# Edits to a minibinder against SAWADEE HOMEODOMAIN HOMOLOG 2-like protein

The target is protein SAWADEE HOMEODOMAIN HOMOLOG 2-like isoform X2, from Cucurbitaceae.

Target sequence, possibly one domain: MERLRPRERQVFSGFTKAEVHNWFQNRLQDFPKIEKRMTEIPKACTSNKTQESSQVPEGEKSPDLSELEFEARSSKDGAWYDVAMFLTHRFLSSGEAEVRVRFVGFGAEEDEWVNIKQAVRERSVPLEHSECQKVKVGDLVLCFQERRDQAIYYDAHIIEIQRRMHDIRGCRCLFLVRYDHDSTEEKVRLRRLCRRSTHQL

Starting binder sequence: SNEELEEAIEATAAQMERMSAFIAEDERELAALNGGDPERGEQLEISILVLQILFQQAFDRYQALLAERARRNQ

The two are predicted to dock like this:
Amino acid sequence: MERLRPRERQVFSGFTKAEVHNWFQNRLQDFPKIEKRMTEIPKACTSNKTQESSQVPEGEKSPDLSELEFEARSSKDGAWYDVAMFLTHRFLSSGEAEVRVRFVGFGAEEDEWVNIKQAVRERSVPLEHSECQKVKVGDLVLCFQERRDQAIYYDAHIIEIQRRMHDIRGCRCLFLVRYDHDSTEEKVRLRRLCRRSTHQL
Amino acid sequence: SNEELEEAIEATAAQMERMSAFIAEDERELAALNGGDPERGEQLEISILVLQILFQQAFDRYQALLAERARRNQ
């Protein structure tokens, strides 16, 4: 069952728009060619703004930008949940940013402040059958763990893989995972695994 | 393991490109509102903040991977 997860947004801190754009222009140079965005002096009066972007190339640009979705780690249980919206934000005295999160499927009484750097990430992607062979021992995955009378997604590492022939319904491999939060181990099928969008680091 | 390093470099770069594209799209939508929908505007601003922070993490990770590659080539 798909679930629609709208993104919610507010402002700022960290890299400026110029820094992100500059990376885009620099591409993959091994060199951090950092332009000096010295001071972003607030331009009090906005003299002429000038030139807009006119598209020059007409290449057939297939829009493969799917809507970006997030997950956040709850401080109550350490599990990852889908984010329905970011309600507001704050900055701690350390300079770290937190967001107030509404979780998909939960009401306002379950809202939390979460640290963006530590507890927010791009939503993990369910593994397709064709990706089975890309899973390797040592990979960090998001795994559906049964806990008490509910099942919850936790970070886990692949410890061992028993490769088996797939059948028409899908992958039959068994993956031994070790959950990061409690060190328990469980053999699971691929359908209980999600890979992070950034995968293996 | 060198193959794994190159894969991580490429994946991190792709993540940065994707995040940059989403930031640009959110900024275009925010500018198009021109204050006309304050609730949507706030939502876009938080999204941009989150994306900028995650981009900074990816950028730091990318630089660390490049440094490791340089070290291995020594």

All structures and binding outcomes here are computed predictions, without experimental support.

## Q43→E and L49→M

Carrying Q43→E and L49→M on helix 2, the binder is predicted to bind worse than the starting design, which remains the current lead. Binder E43 reaches target M85, where glutamine had no stable partner. M49 retains target H89 but trades F91 for F12, and helix 1 loses contacts with target W23 and S66. Flexible methionine may fit this aromatic patch less well than leucine, although the edits cannot be judged separately.

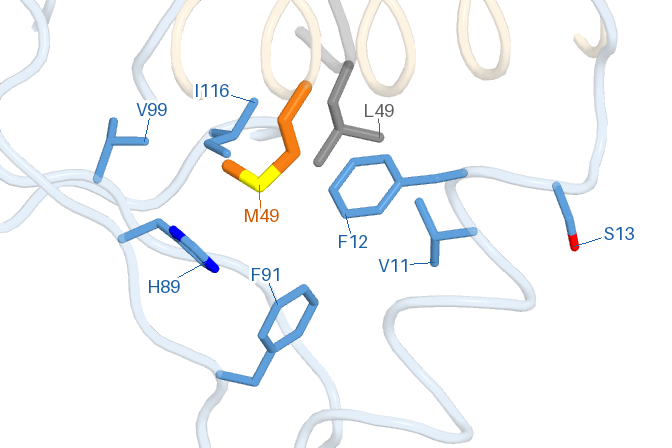
L49→M near target F12, H89 and F91, with the old side chain gray, the new one orange and target residues blue. Throughout, dashed lines are the polar contacts of just the one model drawn; only those that persist from model to model count as bonds in the text.

## R61→K

In the R61→K mutant, the predicted interaction is preserved, and the current lead stays. On helix 2, arginine grazes target T198 and L201, while lysine grazes Q200 in a different binding arrangement. Retaining the charge at such a peripheral position plausibly costs little.

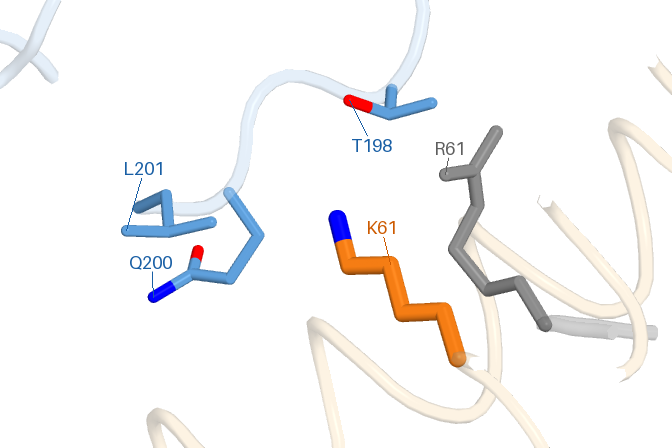
R61→K beside target T198, Q200 and L201.

## E45→N

Predicted binding by the E45→N mutant resembles that of the current lead, and the edit is not kept. Neither side chain engages the target consistently, so this helix 2 charge appears dispensable.

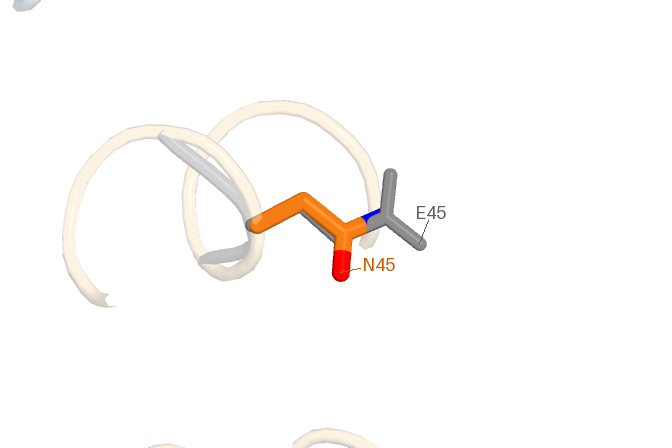
E45→N, with the old binder overlaid on the new pose and no target residue near enough to draw.

## F22→R

The sequence containing F22→R is predicted to bind more tightly and becomes the current lead. On helix 1, phenylalanine rests against target S66, E67 and L68, whereas arginine hydrogen-bonds to the L68 backbone. As the binder resettles, its Q15 gains hydrogen bonds to target E122 and S197, and its A11 meets target T198. Binder A13 and E17 release target W23, and binder V50 releases target F70. A long hydrogen-bond donor probably suits this partly polar loop better than an aromatic ring.

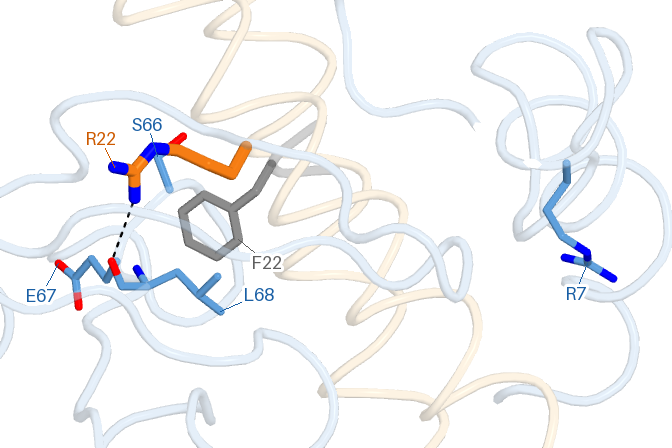
F22→R beside target S66, E67 and L68.

## M19→F

M19→F registers as a predicted affinity gain and joins R22 in the current lead. On helix 1, methionine only brushes target L68, while phenylalanine lies against both L68 and E122. The broad, rigid ring likely fills the space against the leucine and the hydrocarbon portion of the glutamate more completely.

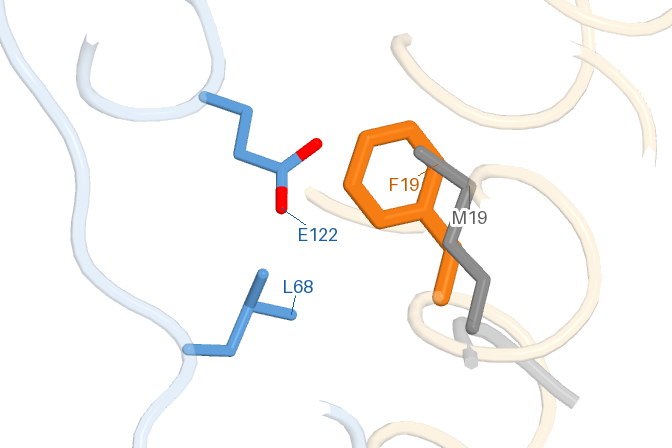
M19→F with target L68 and E122.

## R18→E

Carrying R18→E, the binder is predicted to bind far worse than the current lead, and the edit is dropped. Binder R18, on helix 1, contacts target D64 and forms a salt bridge with target E122. Glutamate instead meets target F91 in a different binding arrangement. Reversing the charge removes the bridge and probably creates repulsion from both acidic partners.

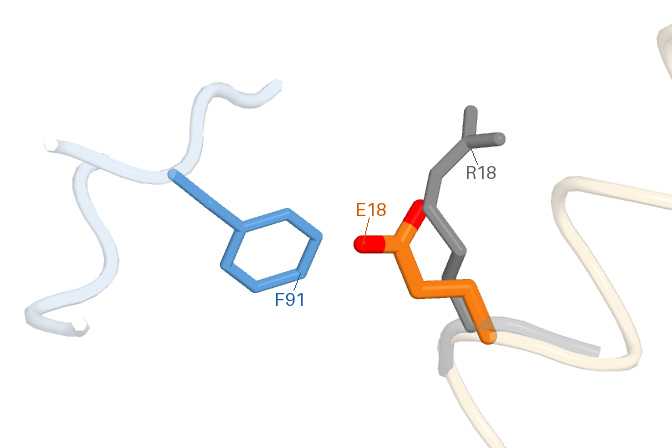
R18→E near target F91, with the old binder overlaid on the new pose.

## R18→Y and F55→Y

In the mutant with R18→Y and F55→Y, the predicted interaction is greatly weakened, and neither edit is kept. Binder Y18 only skims target E69 and E122, with no salt bridge. On helix 2, Y55 loses phenylalanine's contacts with target F15 and V20.

Binder F19 also separates from target L68 and E122, and binder Q15 loses its hydrogen bond to target S197. A new salt bridge from binder R22 to target E69 and renewed contact between binder V50 and target F70 do not compensate. Both replacements of R18 suggest that its positive charge matters, though Y55 may contribute here.

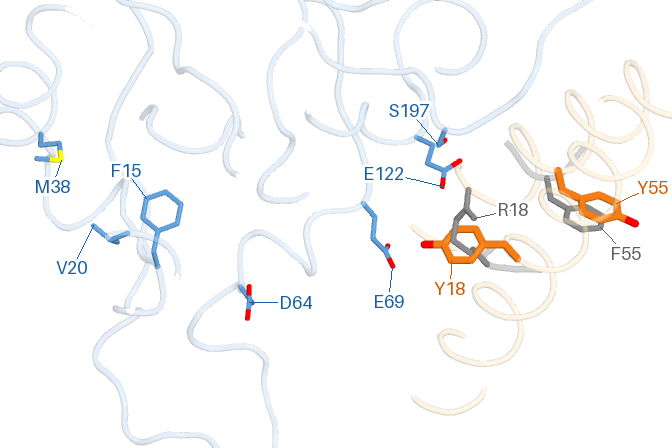
R18→Y and F55→Y with target F15, V20, D64, E69 and E122.

## M16→W

The sequence containing M16→W is expected to bind about as tightly as the current lead, which stays. Methionine on helix 1 touches target W23, but tryptophan finds no lasting partner. Binder R18 gains contact with target L68 as binder R22 loses its hydrogen bond there, so gains and losses may roughly cancel.

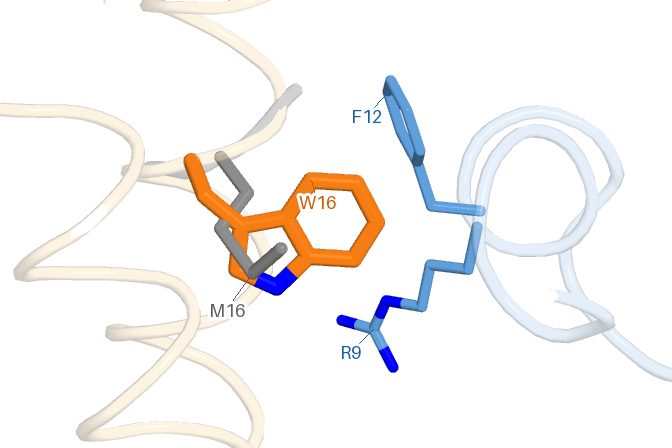
M16→W near target R9 and F12, with the old binder overlaid on the new pose.

## E10→Q and A13→I

Together, E10→Q and A13→I register as neutral for predicted affinity and are not retained. On helix 1, position 10 remains unengaged, and position 13 meets target R27 with either side chain. Binder I23, I48 and F55 gain contacts with target V20, K17 and W23, respectively. The contacts do not explain why these additions bring no benefit.

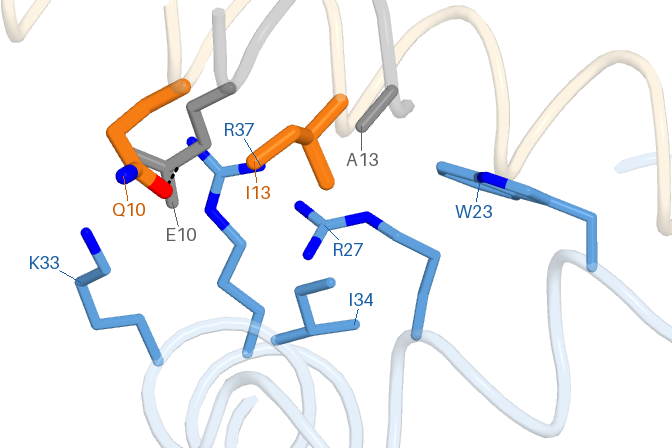
E10→Q and A13→I with target W23, R27, K33, I34 and R37.

## I46→M and R69→I

Carrying I46→M and R69→I on helix 2, the binder is predicted to bind worse than the current lead, and both edits are dropped. Binder I46 sits against target F86 and T88, and methionine extends this footprint to L87, H89 and V99. Position 69 has no persistent partner in either design. The longer methionine may crowd the target strand, but an effect of removing the arginine's charge cannot be excluded.

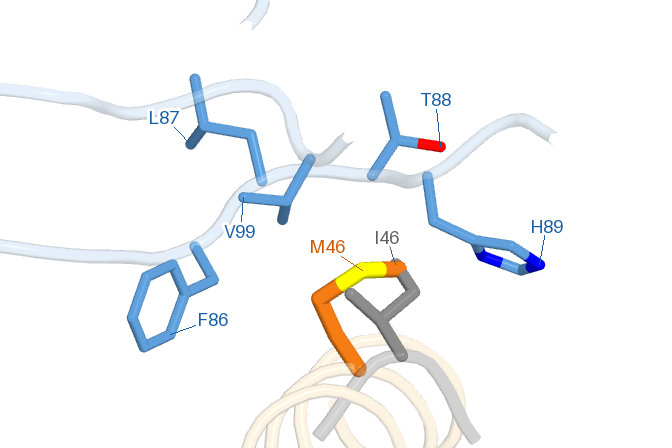
I46→M against target F86, L87, T88, H89 and V99.

## Y62→W

In the Y62→W mutant, the modelled interaction keeps about the same strength, and the current lead stays. Tyrosine on helix 2 contacts target W23 and R27, while tryptophan retains only W23. Either ring seems adequate beside the target tryptophan.

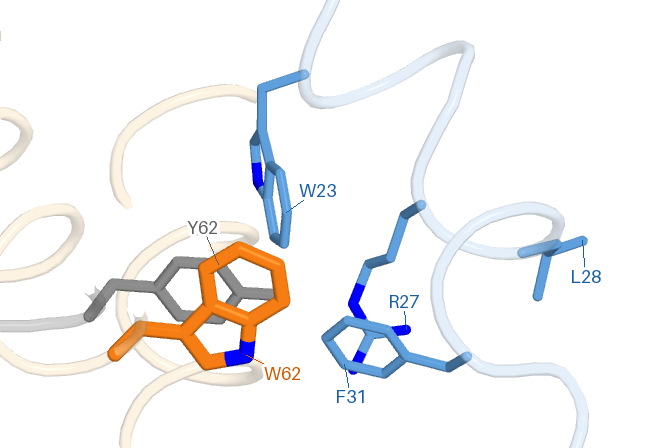
Y62→W with target W23, R27, L28 and F31.

## Q63→M

Computed binding by the Q63→M mutant is close to that of the current lead, and the edit is set aside. Glutamine on helix 2 makes glancing contact with target W23, and methionine makes none that persists. The added hydrophobicity apparently has no surface to bury against.

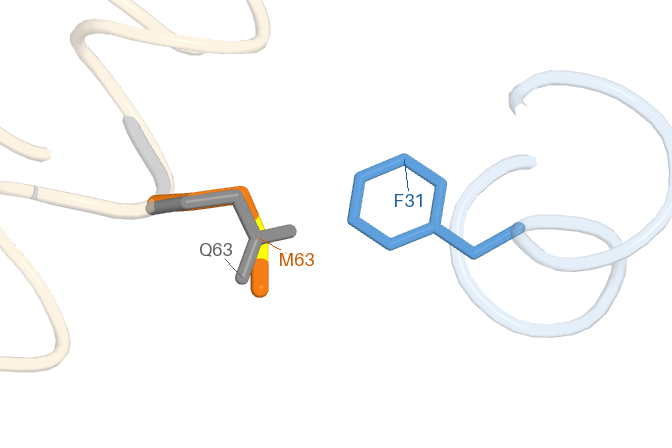
Q63→M near target F31, with the old binder overlaid on the new pose.

## L49→Y and F59→L

The sequence containing L49→Y and F59→L has essentially unchanged predicted affinity and is not carried forward. On helix 2, Y49 keeps target H89 and I116 while exchanging F91 for A97. Position 59 moves from target W23 to I34, and binder V50 gains target V99. Similar nonpolar contacts may substitute for one another, or the edits may have opposing effects.

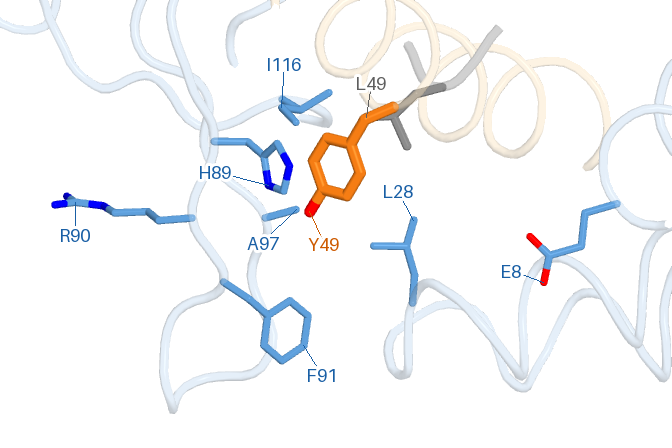
L49→Y among target H89, F91, A97 and I116.

## A13→E

A13→E registers as making little difference to predicted affinity, so the current lead stays. Alanine on helix 1 touches target R27, but glutamate forms no stable contact despite its complementary charge. With isoleucine also tolerated, this position appears permissive.

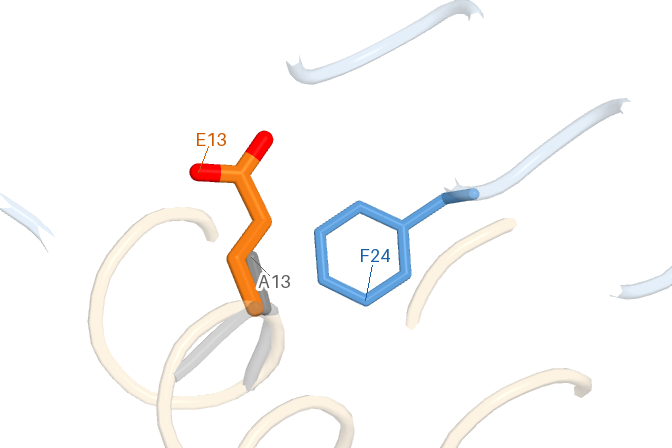
A13→E near target F24, with the old binder overlaid on the new pose.

## E17→R and I46→A

Predicted binding by the mutant with E17→R and I46→A surpasses that of the current lead, and both edits are kept. On helix 1, R17 gives up glutamate's contact with target F24. On helix 2, A46 still meets target F86 and T88. Binder M16, I23 and Q43 gain target F31, F24 and L87, respectively, while binder Q57 loses packing against target K117 but keeps its backbone hydrogen bond.

Alanine may let the helix settle closer to the target strand, consistent with the poorer methionine mutant, but no variant isolates either edit.

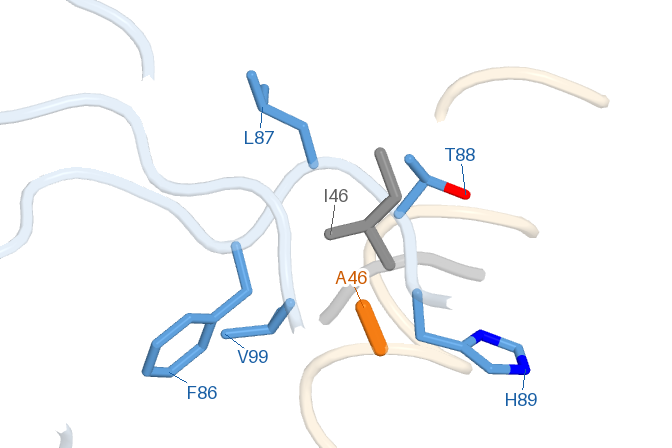
I46→A with target F86, L87, T88, H89 and V99.

## F22→R, M19→F, E17→R and I46→A combined

The best design carries these four edits. Its predicted binding is far better than that of the start, and its interface is modelled with confidence.

Final binder sequence: SNEELEEAIEATAAQMRRFSARIAEDERELAALNGGDPERGEQLEASILVLQILFQQAFDRYQALLAERARRNQ

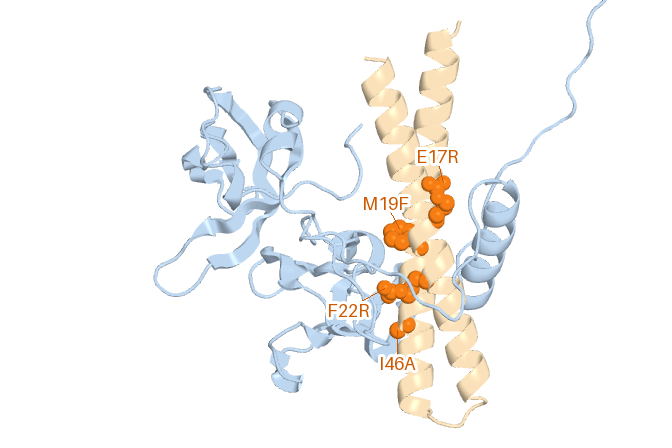
The final complex, with the target pale blue, the binder pale orange and side chains that differ from the start as orange spheres.

On binder helix 1, the predictions favor arginine at 18 to pair with target E122, phenylalanine at 19 against target L68 and E122, and arginine at 22 to hydrogen-bond with the L68 backbone. Binder Q15 supports this cluster through hydrogen bonds to target E122 and S197.

On helix 2, the models place a hydrophobic face of L49, V50, L51, I53 and L54 against a target surface that includes F70, F86, F91 and I116. Binder Q57 bonds to the target K117 backbone, and the aromatic F55 and F59 cover target W23, F24 and R27. These roles rest on modelled contacts, without single edits to test them.

The predictions also favor a small residue at binder position 46, at least alongside R17, and tolerate the tested changes at 10, 13, 16, 45 and 61–63. They disfavor E43 with M49, M46 with I69 and, most strongly, designs that give up the positive charge at position 18.